# A minibinder against an SGNH domain-containing protein

The starting design was a 66-residue minibinder that laid two helices and a short strand against its target, an SGNH domain-containing protein from Roseovarius gahaiensis.

Target sequence: MLVYPNPEAGWNVPKVLQHMIAYDGANPDDLLLTTSYDVFQARNSSAMSYLDQIAGPGIYRAYPHKALCNTLVPGRCVNAVPGKVLYYDDDHLSNTGAEFIAPQLLEAVAKALRD

Starting design: MSKKEKVIEKYEKMFDFLSNSVFIFVSGSGSPEEQREQISNILKNTKKVLYRQYIKEMKEVEKEEQ

Predicted starting complex, target first:
């Protein structure tokens, strides 16, 4: 199974959220933190193009970015949504983040089992 | 085959696929060790989500039998 790139947050997500709560008066139950979808696409276009060219029997594709980007917030990739912190640093998905993208992997599994 | 047996067979196949497939992850973060950790975290949590879906579907079948 080919698993396509995740967006990188580019900042320490928990620290940014703490700053928003402590200094900006943000409500922890209603936080939204996002990054640019255009930046994700520009940074990952070469890697995704290489993955697109890999073909053959038994090749299945999962797209984690489809759960995170341009879906809940048009033009944005989510780092945190109300009640869920999806990254534990500037780059890596938390357990909650990995659960958030899991349906994209399971869709690829379901497609593979139909074939 | 019963509705319960169909759900069990469906989810056994999906768990077997996750356990026995080769996963190739492409990440913007570069080290092989970091990529292995991301793969492990994603697979572990994907299995958790799949198990929750299995439990939900079995509960729906049990409600229909009541």
């Amino acid at each position: 199974m080919l698993v396509y790139p995740n967006p990188e947050a580019g900042w320490n997500v928990p620290k940014v959220l703490q700053h928003m709560i402590a200094y900006d008066g943000a409500n922890p139950d209603d936080l939204l933190l996002t990054t640019s979808y255009d930046v994700f696409q520009a940074r990952n276009s070469s890697a995704m193009s290489y993955l697109d060219q890999i073909a053959g029997p038994g090749i299945y594709r999962a797209y984690p970015h489809k759960a995170l980007c341009n879906t809940l917030v048009p033009g944005r990739c989510v780092n945190a949504v109300p009640g869920k912190v999806l990254y534990y640093d500037d780059d890596h998905l938390s357990n909650t983040g990995a659960e958030f993208i899991a349906p994209q992997l399971l869709e690829a599994v379901a497609k593979a089992l139909r074939d | 085959m019963s509705k319960k047996e169909k759900v069990i067979e469906k989810y056994e196949k999906m768990f077997d696929f996750l356990s026995n497939s080769v996963f190739i992850f492409v990440s913007g973060s570069g080290s092989p060790e970091e990529q292995r950790e991301q793969i492990s975290n994603i697979l572990k949590n994907t299995k958790k989500v799949l198990y929750r879906q299995y439990i939900k579907e079995m509960k729906e079948v049990e409600k229909e039998e009541q």

The binder's strand paired with the target's first strand, with backbone hydrogen bonds running from binder V22, I24 and V26 to target M1 and V3. Its first helix covered the hydrophobic target residues V109, A112 and L113. Its second helix ran from the target loop around H92, past the polar N95 and E99, to L105 and L106.

All structures and binding outcomes here were computed, not measured. Each round made several replacements in the working design, the best design found up to that point.

## The strand and its flanking helices

Round 1 introduced I24T, F25R, E34D and K44E. Binder I24 had paired with the target strand and touched L2, F25 had rested on target V3, and E34 and K44 had grazed target H92 and N95, respectively. The replacements left the binder's predicted stickiness about the same, and were not kept. T24 lost the backbone bonds and binder S29 released target D91, while R25 reached target Y50. D34 hydrogen-bonded to target H92 but lay near the like-charged D91. Gains and losses may have cancelled.

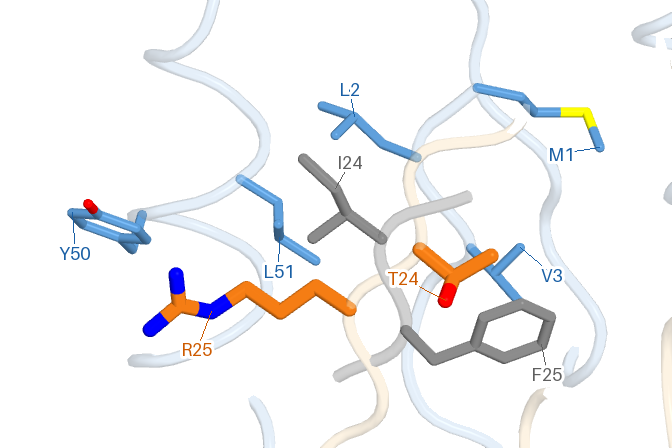
Binder replacements F25R and I24T, with old side chains gray, new ones orange, and target M1, L2, V3, Y50 and L51 blue. Dashes in these pictures mark polar contacts in a single prediction; the text goes by what most predictions agree on, which may be fewer bonds.

Round 2 combined I24A in the strand with S29N, I42F and N45D. Binder S29 had hydrogen-bonded to target D91, I42 had lain against target I101 and L105, and N45 had bonded to target N95 beside E99. Compared with the working design, the variant showed a large loss of predicted affinity. No reliable pose emerged, so contacts could not explain the loss, although repulsion between D45 and target E99 was one possibility.

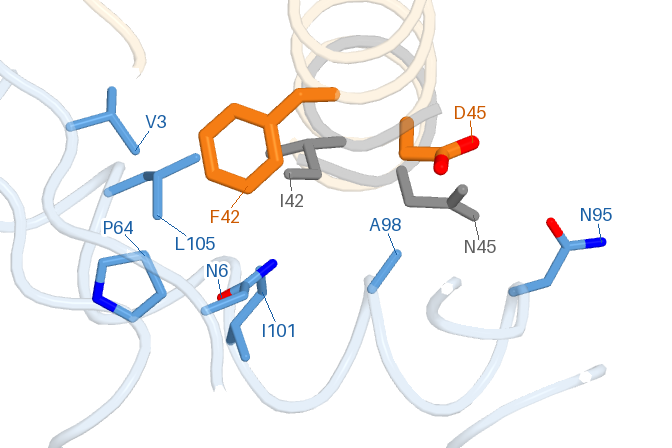
I42F and N45D, with target residues including N95, A98, I101 and L105.

Round 3 made K13S, F17L, V22A and K48W. Binder K13 had touched target L113, F17 had covered target M1, V109 and A112, V22 had bonded to target M1, and K48 had brushed target E99. Affinity was estimated to be lower than that of the working design. S13 still met target L113, and L17 exchanged target M1 for L113. A22 lost the backbone bond, and W48 found no lasting partner. A looser hold on the target's first residue may have contributed.

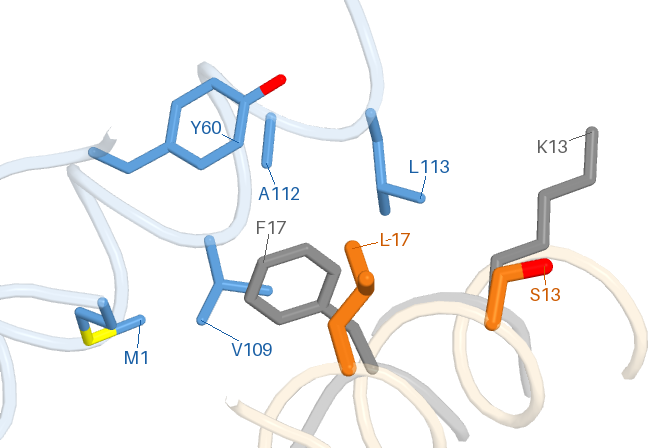
F17L and K13S beside target M1, Y60, V109, A112 and L113.

Round 4 brought L18E, F23I, F25K and G28P. The old residues had met target V109, M1, V3 and, faintly, E8, in that order. The binder was now predicted to bind far less readily. I23 and K25 kept their positions' contacts, K25 added a hydrogen bond to target N6, and P28 only skimmed the surface. E18, however, lost target V109. Placing a carboxylate at a hydrophobic patch was a plausible cost, though it was not tested alone.

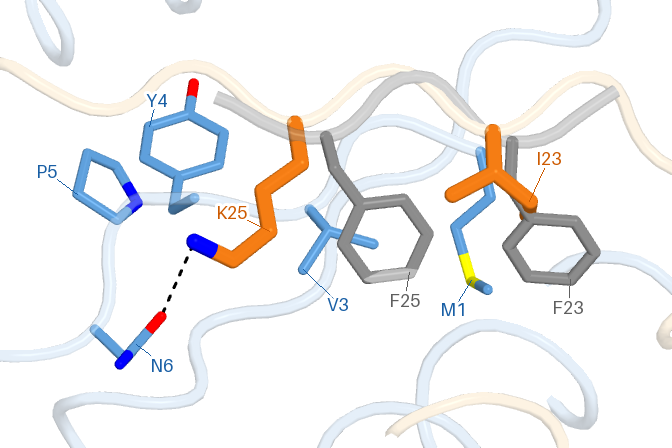
F25K and F23I beside target M1, V3, Y4, P5 and N6.

## Along the target's helical face

Round 5 paired N45Q with Q53E. Binder N45 had hydrogen-bonded to target N95 and lain over A98 and E99, while Q53 had just reached target L106. In the model, the pair made the binder neither more nor less sticky, and the working design stood. Q45 preserved the packing without the hydrogen bond, and binder N41 switched its own bond from the target's L93 backbone to N95, perhaps compensating.

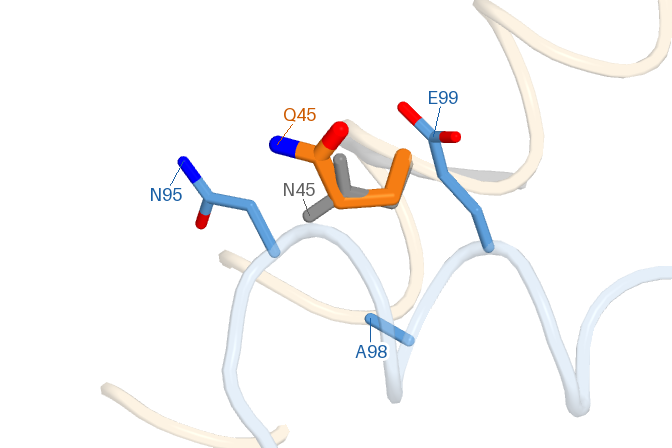
N45Q beside target N95, A98 and E99.

Round 6 tried K13L, L18A, G28V and R52L. Binder K13 and L18 had rested on target L113 and V109, G28 had lain near target E8, and R52 had formed a salt bridge with target E99. Against the working design, computed affinity fell sharply. The variant could not be placed with confidence. Shortening L18 and removing the charge of R52 might have weakened both helices' attachments at once.

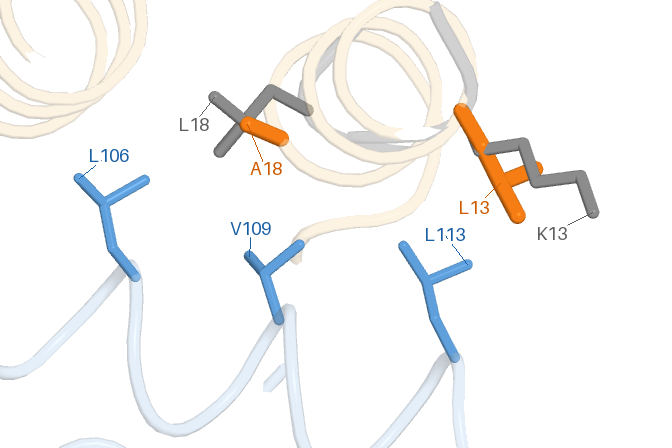
L18A and K13L, laid onto the working design's pose, with target L106, V109 and L113.

Round 7 made F23I and T46M. Binder F23 had leaned on target M1, and T46 on target A102 and L106. The variant's affinity was estimated to exceed that of the working design, and both replacements were carried forward. I23 only brushed the target strand, but M46 added target L105 to the threonine's contacts. Binder M14 gained target L106 and A110, although binder L18 and I42 lost V109 and L105. The flexible methionine may have fitted this hydrophobic surface well, but its effect was not separated from that of F23I.

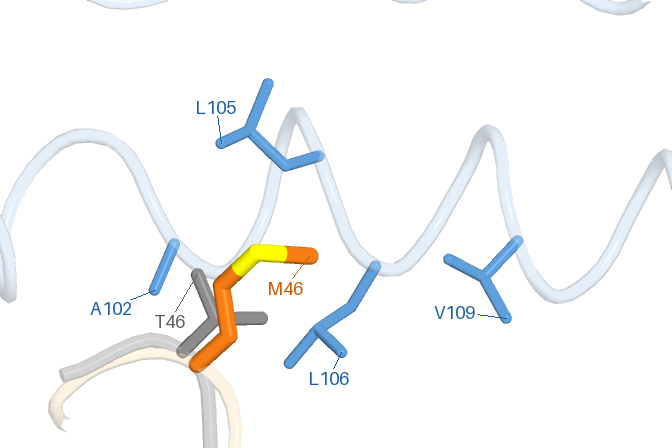
T46M beside target A102, L105, L106 and V109.

## The strand, loops and interface rim

Round 8 introduced K13R and F25L, where the old residues had touched target L113 and V3, respectively. The binder was now expected to bind less readily. R13 kept its packing and added a hydrogen bond to the backbone of target L113, while L25 still met target V3. The contacts offered no clear explanation, though leucine may have covered the strand less fully than the broad phenylalanine ring.

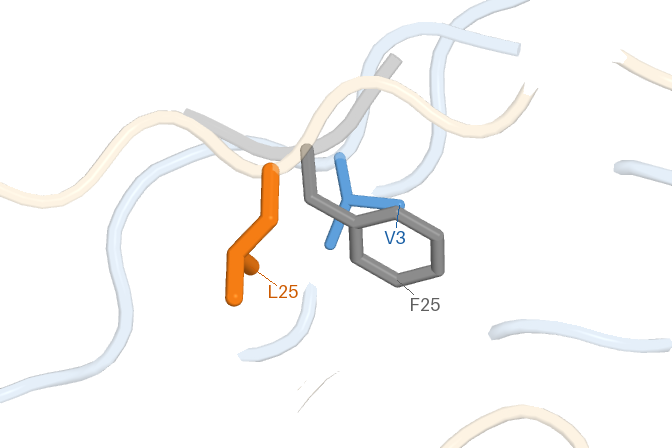
F25L beside target V3.

Round 9 repeated K13R, next to target L113, this time with Q53N. Binder Q53 had grazed target P103 and L106. Predicted stickiness was essentially unchanged, and neither replacement was retained. R13 again bonded to the target backbone, N53 made no stable contact, and binder Q38 lost its bond to target L93. The arginine's extra bond seemed to be worth little, and F25L became the likelier cause of the previous loss.

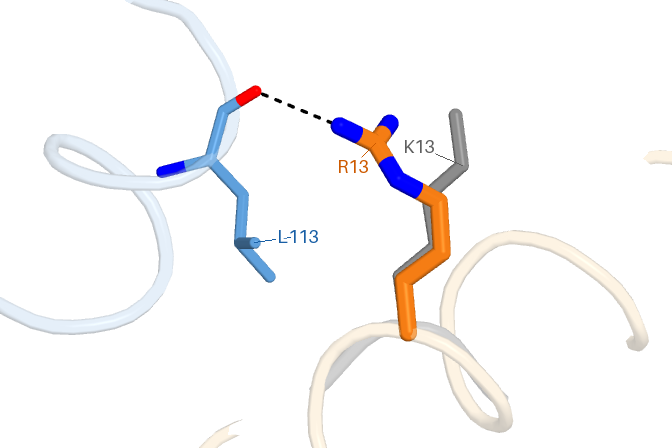
K13R beside target L113.

Round 10 combined F25L with Q38E. Binder F25 had covered target V3, and Q38 had lain against target H92 and L93, bonding to the latter's backbone. Relative to the working design, the variant lost predicted affinity. L25 stayed on target V3, but E38 retained only target H92. Glutamate lacks the amide hydrogens that glutamine can donate to a backbone carbonyl, which could account for the missing bond. Either replacement might have caused the decline.

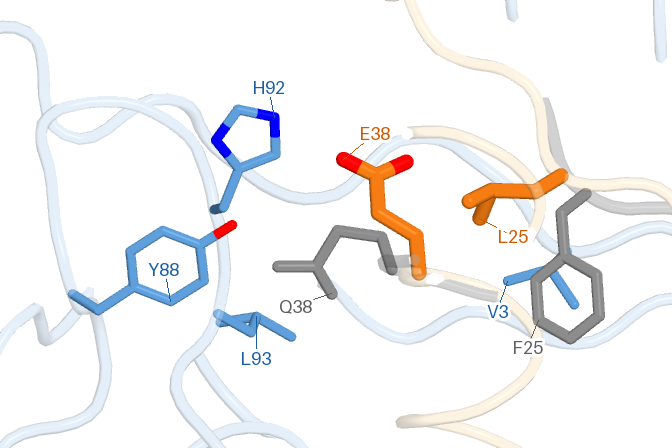
Q38E and F25L with target V3, Y88, H92 and L93.

Round 11 made V22L, I23P, S29N and E34G. Binder V22 had bonded to target M1, and S29 to target E8 and D91. I23 had lightly touched the target strand, and E34 target H92. Estimated affinity came out below that of the working design. L22 met target M1 without the backbone bond, N29 lost the serine's bonds, and P23 and G34 made only glancing contact. Binder I24 also left target L2. Proline suits strands poorly and glycine tends to loosen helices, so the backbone itself may have suffered.

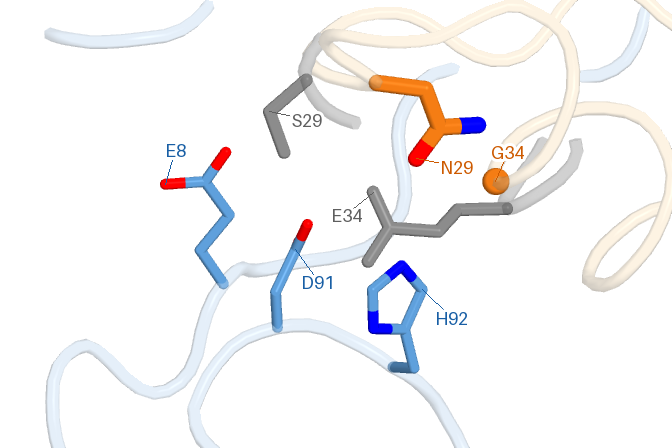
S29N and E34G beside target E8, D91 and H92.

## The second helix near target N95

Round 12 brought V22K, I39L, N41F and M46T, the last restoring the original threonine. Binder V22 had bonded to target M1, and I39 had lacked a steady partner. N41 had bonded to the backbone of target L93 and S94, and M46 had covered target A102, L105 and L106. The binder was now predicted to bind more readily, and it became the working design.

K22 kept the backbone bond, L39 brushed target V3, and T46 gave up target L105. F41 spread over target S94, N95 and A98. Elsewhere, binder L18 regained target V109, I23 settled on target M1, and F25 reached target Y4. An aromatic ring may have gained more by burying surface than asparagine had by making bonds in competition with water, but no single replacement could be credited.

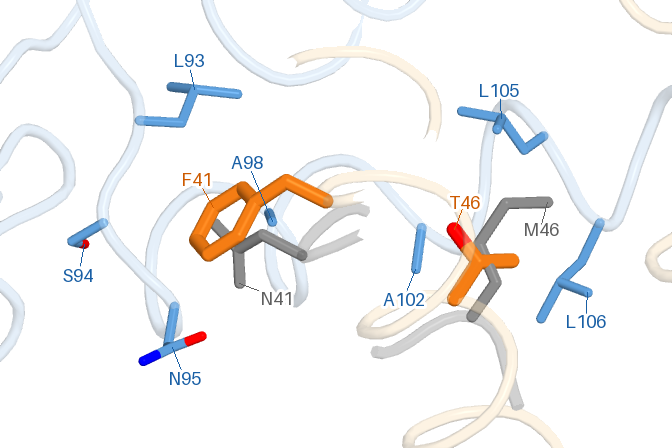
N41F and M46T with target residues including S94, N95, A98, A102 and L106.

Round 13 tried K13R, F41W, N45M and R52H. Binder K13 had touched target L113, F41 and N45 had shared the patch around target N95 and A98, and R52 had paired with target E99. The set rendered the modelled binder less sticky. R13 made its backbone bond again, but W41 held only target N95, M45 packed without a hydrogen bond, and H52 lost the salt bridge. A poorer ring fit and the missing polar contacts were both plausible causes.

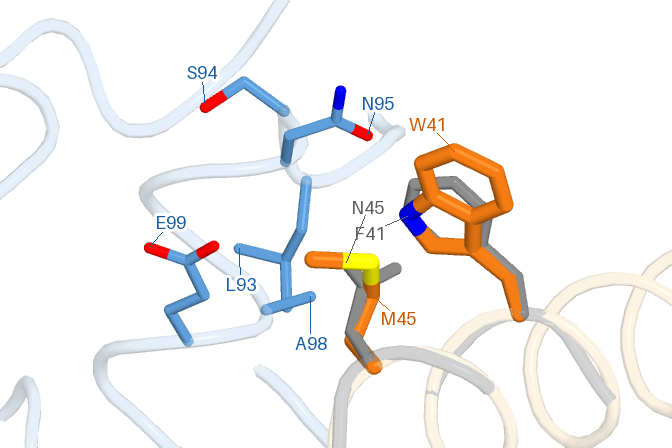
F41W and N45M beside target L93, S94, N95, A98 and E99.

## The hydrophobic patch and its surroundings

Round 14 made F17L and L39I. Binder F17 had covered target M1, V109 and A112, and L39 had grazed target V3. Compared with the working design, predicted affinity showed no real change, and the pair was set aside. L17 lay against target Y60, V109 and L113, and I39 against target V3. Binder S21 gained a hydrogen bond to target Y60, while binder V26 and G28 lost their backbone bonds. The new contacts may have offset those losses.

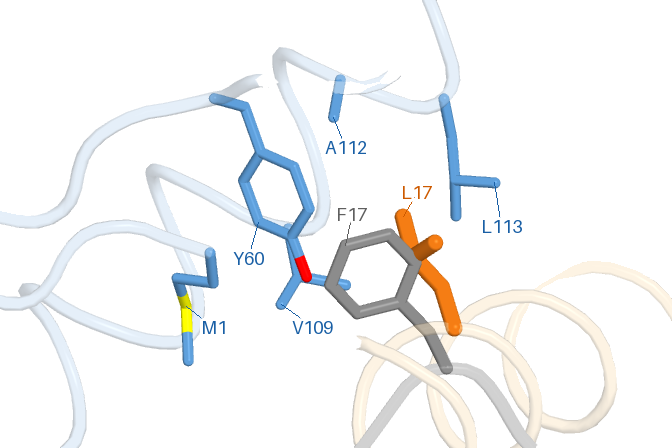
F17L beside target M1, Y60, V109, A112 and L113.

Round 15 introduced G28E, E33P, F41N and L50A. The backbone of binder G28 had bonded to target N44, E33 had made no lasting contact, F41 had covered target S94, N95 and A98, and L50 had met target L106. The variant's affinity was estimated to be lower than the working design's. E28 lay against target R43 and N44 without that bond, P33 stayed clear, and A50 still reached target L106. N41 merely skimmed its patch. This was consistent with a useful role for phenylalanine, though a proline in the helix or the other changes could also have mattered.

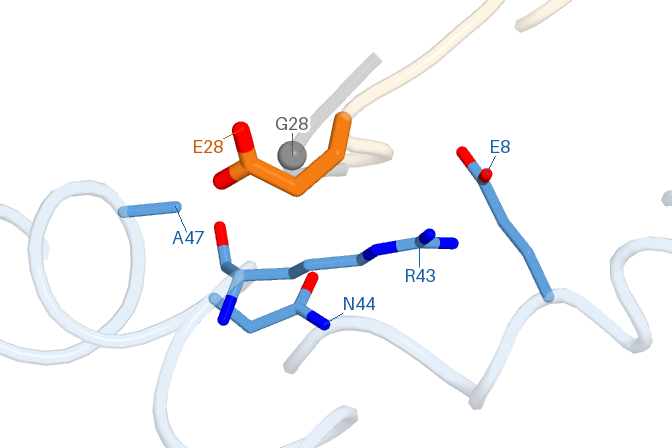
G28E beside target E8, R43, N44 and A47.

Round 16 combined F17W, Q38M, I42F and N45Y. Binder F17 had sat on the patch around target V109, Q38 on target H92, I42 on target I101 and L105, and N45 had bonded to target N95. The binder was expected to bind much as before, so the working design was retained. W17 added target L113, M38 kept H92, F42 traded L105 for L93, and Y45 preserved the bond to N95. These sites apparently had room for larger side chains, with no net benefit. The result also made I42F a less likely culprit in round 2.

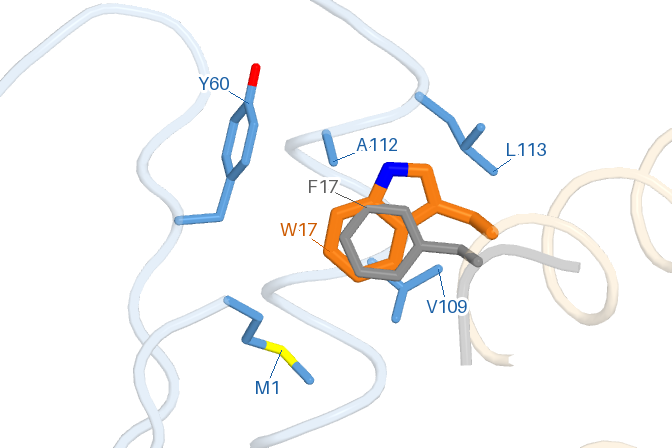
F17W beside target M1, Y60, V109, A112 and L113.

Round 17 made L18Q, K22R, T46F and K48W. Binder L18 had rested on target V109, K22 had bonded to target M1, T46 had met target A102 and L106, and K48 had brushed target N95 and E99. The replacements made the binder far less sticky in the prediction. R22 kept its bond and F46 added target L105 and V109, but Q18 and W48 had no steady partners. Binder I24 and V26 lost backbone bonds to target M1 and V3, respectively. The rigid ring may have wedged the binder out of position, while polar glutamine probably suited the hydrophobic patch poorly.

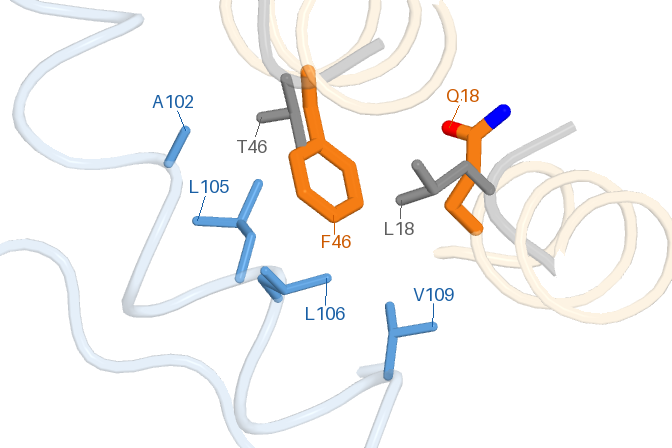
T46F and L18Q beside target A102, L105, L106 and V109.

## The whole interface

The best design was that of round 12, which differed from the start by V22K, F23I, I39L and N41F. Its predicted binding was far better than the starting design's, and its interface was modelled with confidence.

Final design: MSKKEKVIEKYEKMFDFLSNSKIIFVSGSGSPEEQREQLSFILKNTKKVLYRQYIKEMKEVEKEEQ

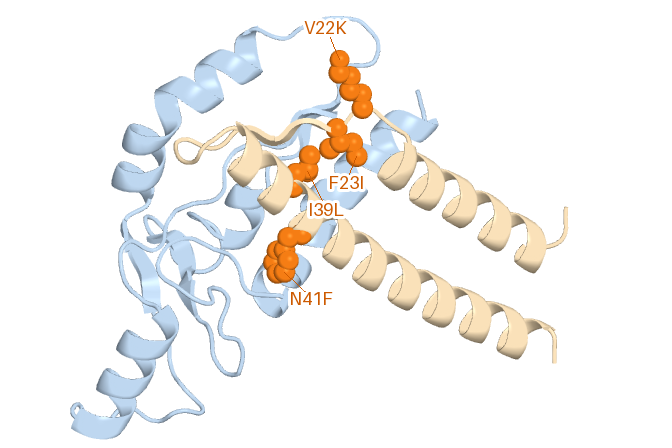
The final complex, with the target pale blue, the binder pale orange, and side chains that differ from the start as orange spheres.

The predictions favored a binder whose backbone at positions 22, 24 and 26 paired with target M1 and V3, with I23 and F25 packing alongside. Partial loss of that pairing was tolerated in some variants that gained other contacts. At binder position 25, an arginine reaching target Y50 was accepted, whereas leucine and lysine appeared only in poorer variants.

Over target L105, L106, V109 and L113, the favored binder residues were the hydrophobic M14, F17, L18, I42 and L50, with threonine or methionine at 46. Position 17 accommodated several sizes, but every variant that replaced L18 fared far worse, always with other changes present. Near target N95 and E99, the predictions preferred phenylalanine at binder position 41, an uncharged side chain capable of hydrogen bonding at 45, and arginine at 52 for the salt bridge.

Because replacements came in groups, the cautions remained inferences. The predictions argued against a small or polar residue at binder position 18, proline in the strand, acidic residues at 38 or 45, a bulky ring at 46, and loss of the positive charge at 52.